The target is an acetyltransferase from Actinomycetota.

Target sequence: MTLSTDMTVTRSPDRRRYEAAVNGTTVAGFIDYQETSELVVLSHTDVDASFEGRGVGSALARAALDDVRDRGLKALVVCPFILGWLRRHREYRDVLFNAPPAKVTD

Starting nanobody, numbered sequentially rather than by an antibody scheme: QVQLQESGGGLVQAGGSLRLSCAASGRGYFPYLMGWYRQAPGKERELVATINLLDNANYADSVRGRFTIARDNAKNTVYLQMNSLNPEDTAVYYCNAEALNLRRLTSESYWGQGTQVTVSS

A model of the two together, with the target as the first chain:
Amino acid sequence: MTLSTDMTVTRSPDRRRYEAAVNGTTVAGFIDYQETSELVVLSHTDVDASFEGRGVGSALARAALDDVRDRGLKALVVCPFILGWLRRHREYRDVLFNAPPAKVTD
Amino acid sequence: QVQLQESGGGLVQAGGSLRLSCAASGRGYFPYLMGWYRQAPGKERELVATINLLDNANYADSVRGRFTIARDNAKNTVYLQMNSLNPEDTAVYYCNAEALNLRRLTSESYWGQGTQVTVSS
């Protein structure tokens, strides 16, 4: 029996990932990242098979992108899961890294 | 390093269509923005179209409504469907990619060798 379905997503700078914990102790999934002073690269998402279908991936994506926005950074999303999620959550387009078009000159 | 290989150019009569393809390859790089530029003899290279990972496209005014850009993220390949071609579209078409070097976390720009498109009247 789960007394609470509360899911907490925190950023772990030491492990360079966002972690979803259930009941404060069980890691249900994570997003790996790398970052520079201006850019957070979201590289890989893993959700434990025993937690599939519980919204862990969505909670991870939302929390990571909210954190990137709150820190004044931009996200470059490599992970296919988060890219797919973003197609359904266009309110996060402002967080995405927008490189200008390549220069016309050589 | 990223290598870009264009294909699909050629000779076509005005009003016709062509489809260009460009495949990106190179380990350790992530092409997050791809596009097409063109250069006619004696002119500067100009933007034709770009497309990002979420399929948001940007077009030059001169091709809007006639050209369509698309990408296949699984293959790192971008396509340019060119319809209603006219002689002013005659140029060498270059594929471009803005790619993240995954080790250094730096953005780098890469260009293909170009493919000739010739539209005869």
């Amino acid at each position: 029996m789960t007394l609470s379905t509360d899911m907490t997503v925190t950023r772990s700078p030491d492990r360079r990932r966002y972690e979803a914990a259930v009941n404060g102790t069980t890691v249900a999934g994570f997003i790996d990242y790398q970052e520079t002073s201006e850019l957070v690269v979201l590289s890989h998402t893993d959700v434990d098979a025993s937690f599939e279908g519980r919204g862990v991936g969505s909670a991870l994506a939302r929390a990571a992108l909210d954190d990137v926005r709150d820190r004044g950074l931009k996200a470059l999303v490599v992970c296919p899961f988060i890219l797919g999620w973003l197609r359904r959550h266009r309110e996060y387009r402002d967080v995405l890294f927008n490189a200008p078009p390549a220069k016309v000159t050589d | 390093q990223v290598q870009l290989q264009e294909s699909g150019g050629g000779l076509v009569q005005a009003g016709g269509s062509l489809r260009l393809s460009c495949a990106a390859s190179g380990r350790g790089y992530f092409p997050y923005l791809m596009g097409w530029y063109r250069q006619a003899p004696g002119k500067e290279r100009e933007l034709v179209a770009t497309i990002n990972l979420l399929d948001n496209a940007n077009y030059a005014d001169s091709v809007r409504g006639r050209f369509t850009i698309a990408r296949d993220n699984a293959k790192n390949t971008v396509y340019l469907q060119m319809n209603s071609l006219n002689p002013e579209d005659t140029a060498v078409y270059y594929c471009n990619a803005e790619a993240l070097n995954l080790r250094r976390l730096t953005s780098e720009s890469y260009w293909g060798q170009g493919t000739q498109v010739t539209v005869s009247s």

None of these binders was made or assayed; all structures and outcomes are computed predictions.

Following F to V at position 30 and L to K at position 54, how does predicted binding compare with the starting design?

Result: It is far worse, so the start remains the running best. Binder F30 in CDR1 rests on target L76 and V78, and L54 in CDR2 on target L86 and L96. The candidate has no reliable pose. Shrinking one hydrophobic side chain or charging the other could be responsible.

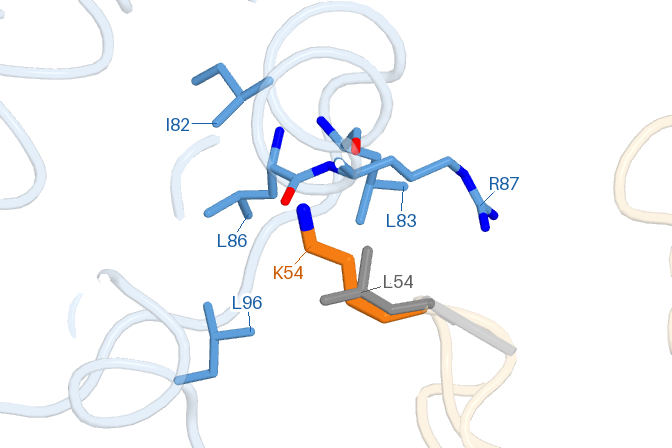
L to K at position 54, laid onto the earlier pose, with the old side chain gray, the new one orange, and target residues including L83, L86 and L96 blue. Each close-up shows one of several predicted models, with close polar atoms joined by dashes; the text follows the consensus of the predictions, so the two can differ.

Is P to I at position 31 with L to G at position 54 predicted to give a stronger binder, a weaker binder, or no change?

Result: A much weaker binder is predicted. Binder P31 in CDR1 has no lasting target contact, though proline may shape the loop. Glycine removes the side chain that meets target L86 and L96, and the candidate cannot be placed with confidence.

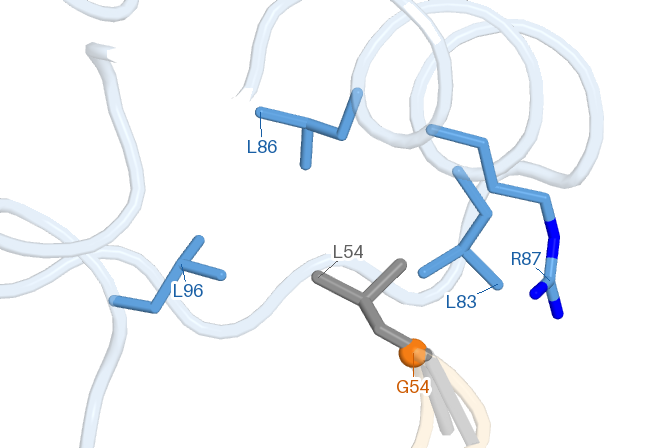
L to G at position 54, laid onto the earlier pose beside target L83, L86, R87 and L96.

Is L to H at position 54 a predicted upgrade over the running best?

Result: No, it's a large downgrade. No dependable pose emerges. The polar histidine ring probably suits target L86 and L96 less well than leucine does.

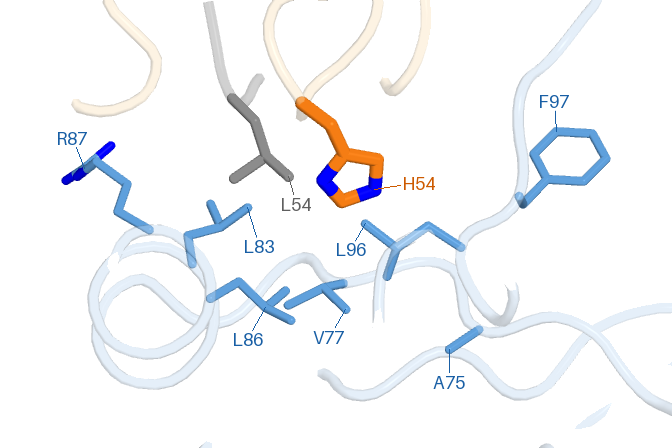
L to H at position 54, near target L83, L86, L96 and F97.

Following F to L at position 30, how is the binder expected to compare with the running best?

Result: It is expected to bind far worse. Leucine is still hydrophobic, yet the pose becomes uncertain, suggesting that target L76 and V78 favor a broad aromatic face.

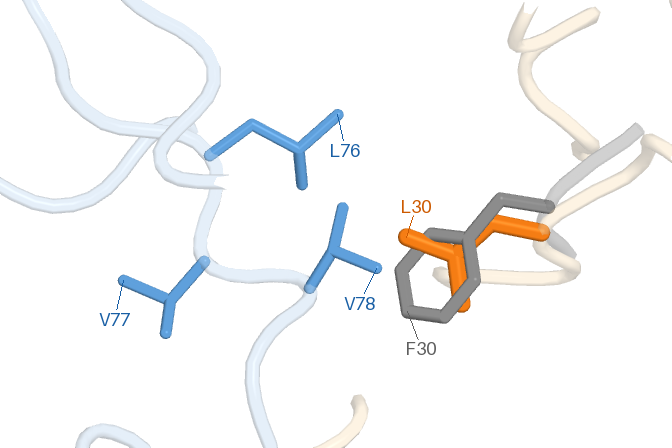
F to L at position 30, with target L76, V77 and V78.

Where does L to G at position 54 alone fall in predicted binding: stronger, weaker, or unchanged?

Result: Much weaker in the model. With no side chain to offer target L86 and L96, the candidate lacks a settled pose. This replacement is damaging even with binder P31 intact.

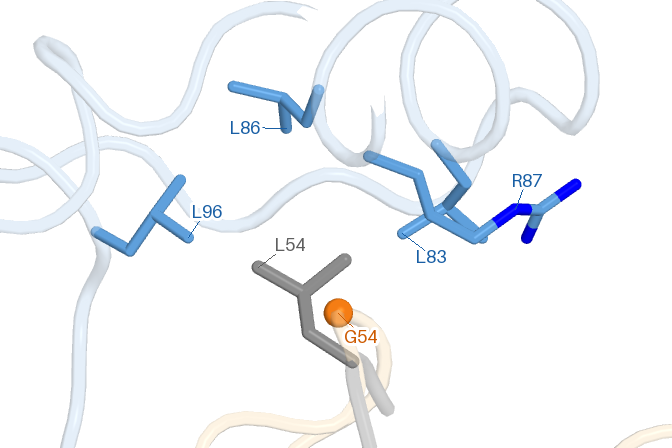
L to G at position 54, with target L83, L86, R87 and L96.

Is D to S at position 55 with L to P at position 105 a predicted upgrade?

Result: No, it's a steep downgrade. In the running best, D55 in CDR2 forms a salt bridge with target R87, and L105 in CDR3 lies against target Q34 and T36. The candidate has no trustworthy pose, and lost charge, lost packing or proline's backbone constraint could each contribute.

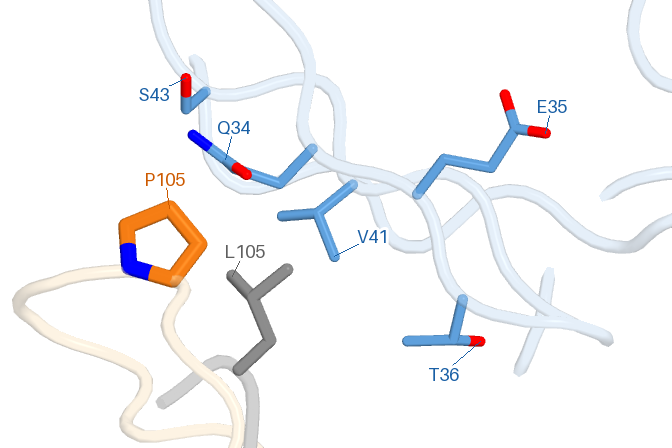
L to P at position 105, near target Q34, T36 and V41.

Following L to S at position 33, how does modelled binding compare with the running best?

Result: It is worse. Binder L33 in CDR1 only grazes target A99 and P100, and the serine candidate cannot be placed reliably. Such light contacts do not explain the loss.

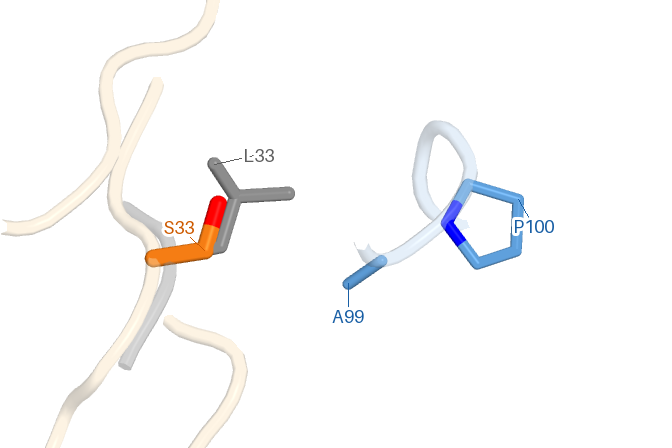
L to S at position 33, with target A99 and P100.

Does F to W at position 30 with N to S at position 56 make predicted binding stronger, weaker, or no different?

Result: Essentially no different, so neither is kept. Binder W30 retains packing against target V78 and trades the L76 contact for a hydrogen bond to the V77 backbone, which may compensate. In CDR2, S56 loses asparagine's faint contact with target R93, while binder L54 gains packing there.

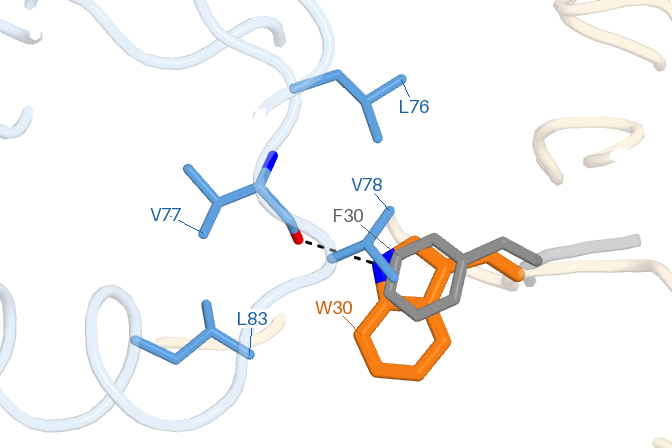
F to W at position 30, with target L76, V77, V78 and L83.

Is F to Y at position 30 a predicted upgrade?

Result: No, it's a downgrade. Tyrosine keeps the aromatic ring, but its hydroxyl may be poorly accommodated near target L76 and V78. Without a reliable pose, that remains an inference.

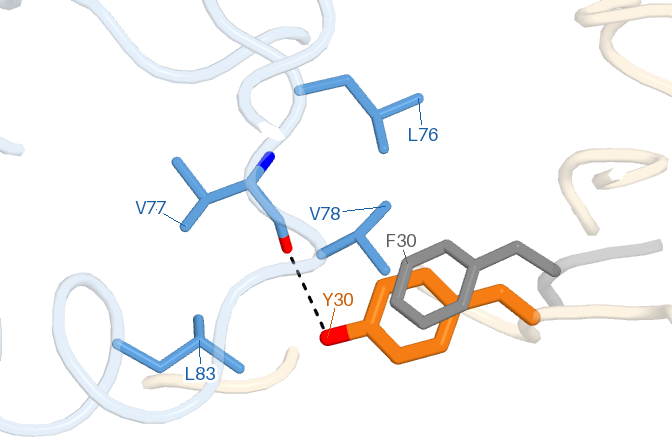
F to Y at position 30, with target L76, V77, V78 and L83.

Following N to D at position 56, how is the binder expected to compare with the running best?

Result: It is expected to bind better and becomes the running best. Binder N56 merely brushes target R93, whereas the similarly sized but negative D56 forms a salt bridge with it. That pairing apparently outweighs binder L54's lost contact with target L96.

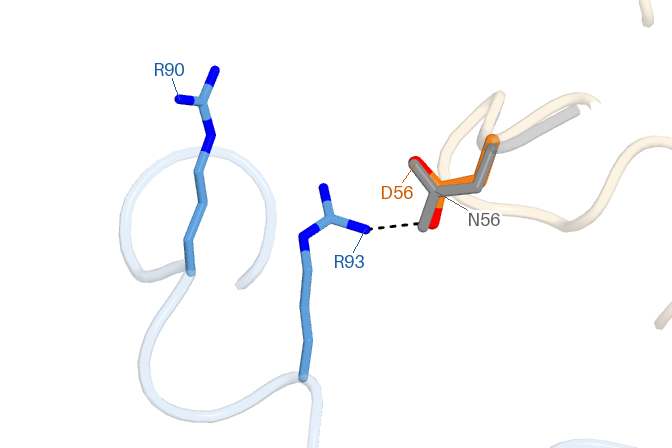
N to D at position 56, with target R90 and R93.

Is L to E at position 53 with D to W at position 56 predicted to give a stronger binder, a weaker binder, or no change?

Result: A weaker binder is predicted. In CDR2, E53 still touches target L83 but loses the backbone hydrogen bond to R87. Binder W56 lies against target R93 and L96, giving up the salt bridge. Either loss could matter.

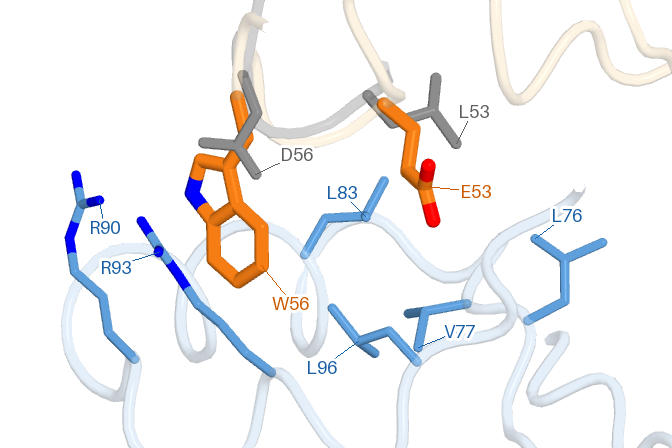
L to E at position 53 and D to W at position 56, near target L83, R93 and L96.

Is L to T at position 102 a predicted upgrade?

Result: No, it's a sideways move and is not kept. Binder L102 in CDR3 hardly reaches target Q34, and the smaller T102 makes no persistent contact, so there seems little to lose.

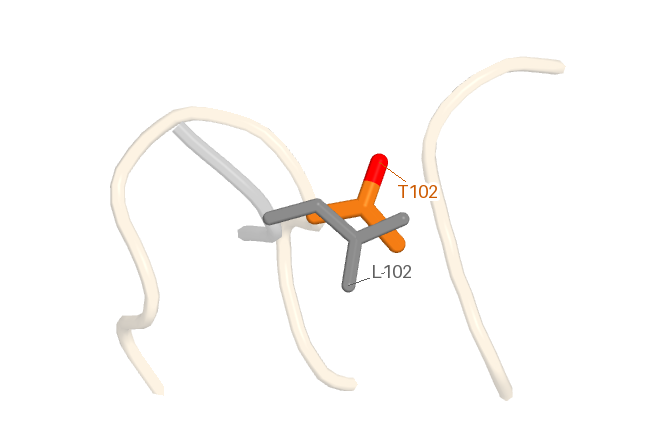
L to T at position 102, with no target residue close enough to draw.

Following E to G at position 98, how does computed binding compare with the running best?

Result: It is comparable, and E98 stays. This CDR3 position exchanges a glancing contact with target A102 for one with P101. Binder S107 and S109 gain packing against target F97 and P101, respectively, without net benefit.

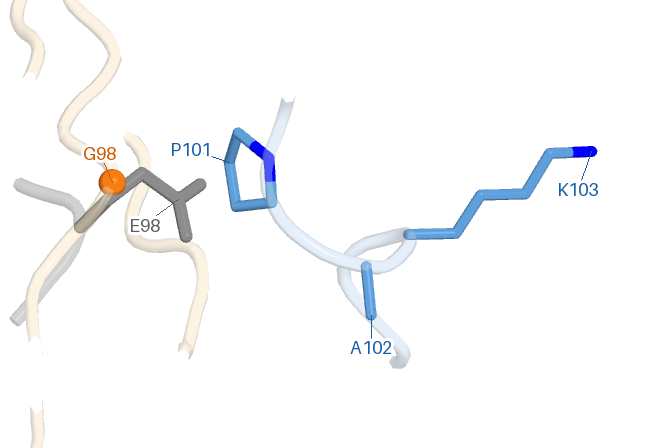
E to G at position 98, with target P101, A102 and K103.

Where does Y to N at position 32 fall in predicted binding: stronger, weaker, or unchanged?

Result: About unchanged, so Y32 stays. Its ring in CDR1 covers target L76, F97 and A99, whereas N32 hydrogen-bonds to the A99 backbone. Binder L33 and E98 gain packing against target A99, and binder Y37 against target V104. These gains may offset losing the ring and binder L54's contact with target L83.

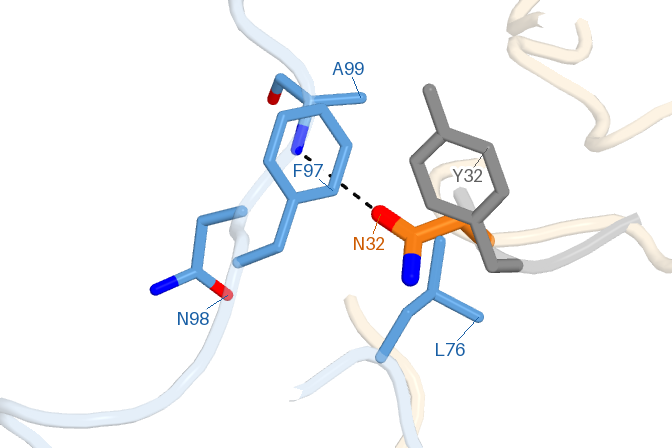
Y to N at position 32, with target L76, F97, N98 and A99.

Is L to G at position 33 with L to E at position 100 a predicted upgrade?

Result: No, it's a sideways move, and neither is carried forward. Binder position 33 skims target A99 either way, while E100 in CDR3 keeps leucine's contact with target L76 but loses V41. Elsewhere, binder F30 gains target V77, binder N52 hydrogen-bonds to target N98, and binder L54 trades target L83 for a backbone hydrogen bond to R90. The contacts leave unclear why glycine is tolerated in this pair when serine alone is not.

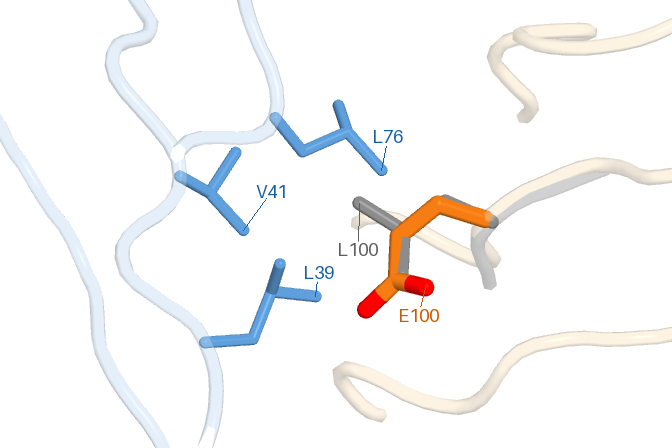
L to E at position 100, with target L39, V41 and L76.

Following L to D at position 54, how is the binder expected to compare with the running best?

Result: It is expected to bind far worse. Binder L54 nestles among target L83, L86, R87 and R93, and aspartate yields no credible pose. Despite the arginines, this site appears to need nonpolar bulk.

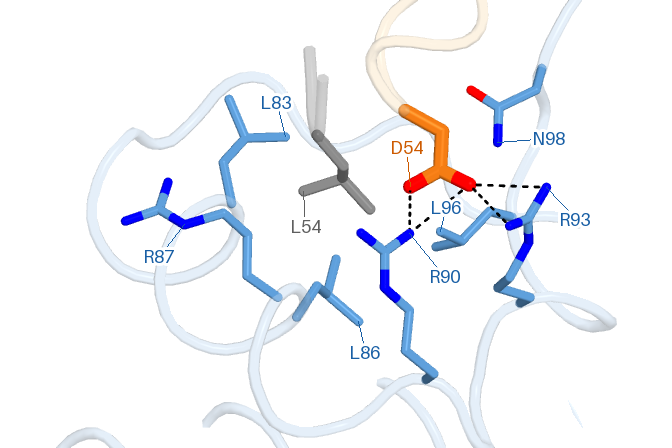
L to D at position 54, near target L83, L86, R87 and R93.

Does L to T at position 53 with L to M at position 102 make predicted binding stronger, weaker, or no different?

Result: Stronger in the model, and both join the running best. Binder T53 preserves the packing against target L83 and the backbone hydrogen bond to R87. Where leucine only grazes target Q34, binder M102 makes a backbone hydrogen bond to it and also reaches target V78. Methionine's flexible chain may help, but neither replacement is tested alone.

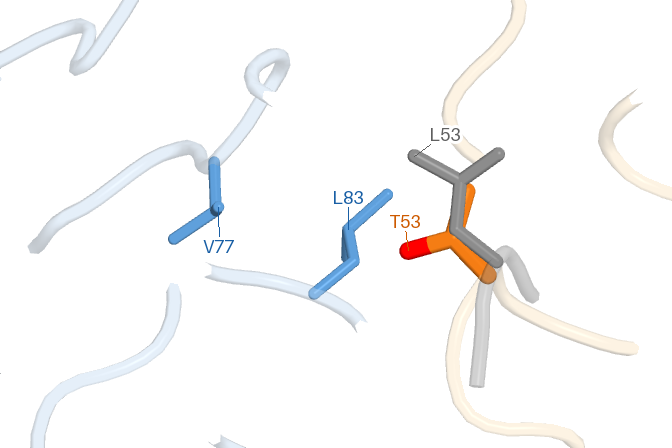
L to T at position 53, with target V77 and L83.

Is S to P at position 107 a predicted upgrade?

Result: Yes, it's an upgrade and becomes the running best. Binder S107 in CDR3 has no stable contact, whereas P107 sits against target L39 and F97. The pose shifts, bringing binder Y37, R45 and E98 against target P101, T105 and P100, respectively. Proline's nonpolar ring plausibly suits this patch and may also steady the loop.

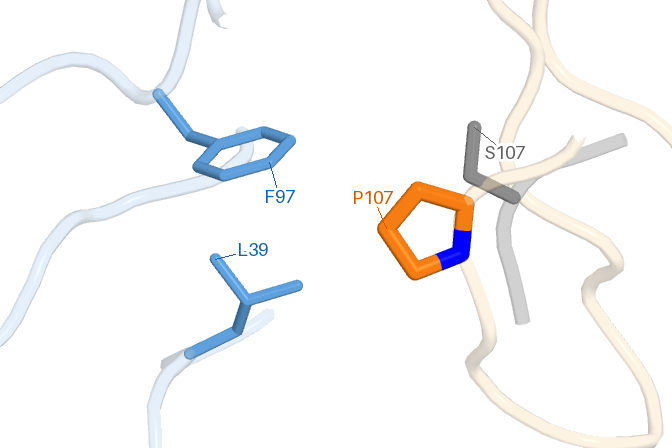
S to P at position 107, with target L39 and F97.

The overall best carries L to T at position 53, N to D at position 56, L to M at position 102 and S to P at position 107. It is predicted to bind far better than the start, with a confidently modelled interface.

Final sequence: QVQLQESGGGLVQAGGSLRLSCAASGRGYFPYLMGWYRQAPGKERELVATINTLDDANYADSVRGRFTIARDNAKNTVYLQMNSLNPEDTAVYYCNAEALNMRRLTPESYWGQGTQVTVSS

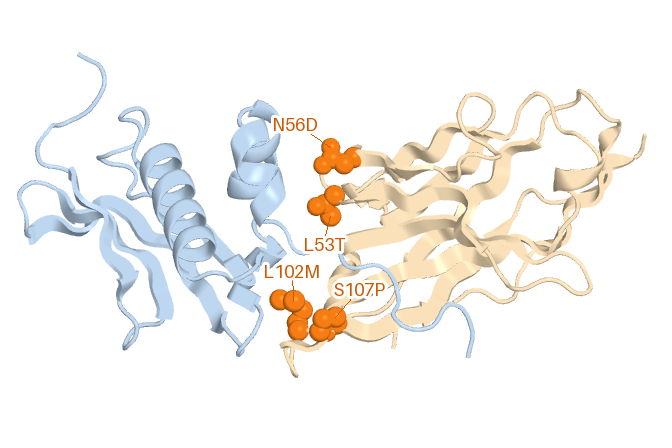
The final complex, with the target pale blue, the binder pale orange and side chains that differ from the start as orange spheres.

Against this target, the predictions favor leucine at binder position 54, facing target L83, L86 and L96, and phenylalanine at position 30, facing target L76 through V78, with tryptophan a possible alternative. They favor aspartates at binder positions 55 and 56 to pair with target R87 and R93, and proline at position 107 against target L39 and F97. Binder T53, M102 and L105 add contacts, although their support, like that for D55, comes from paired replacements. Positions 32 and 98 appear more forgiving. The predictions argue against glycine, histidine or a charge at position 54, leucine or tyrosine at position 30, and serine at position 33.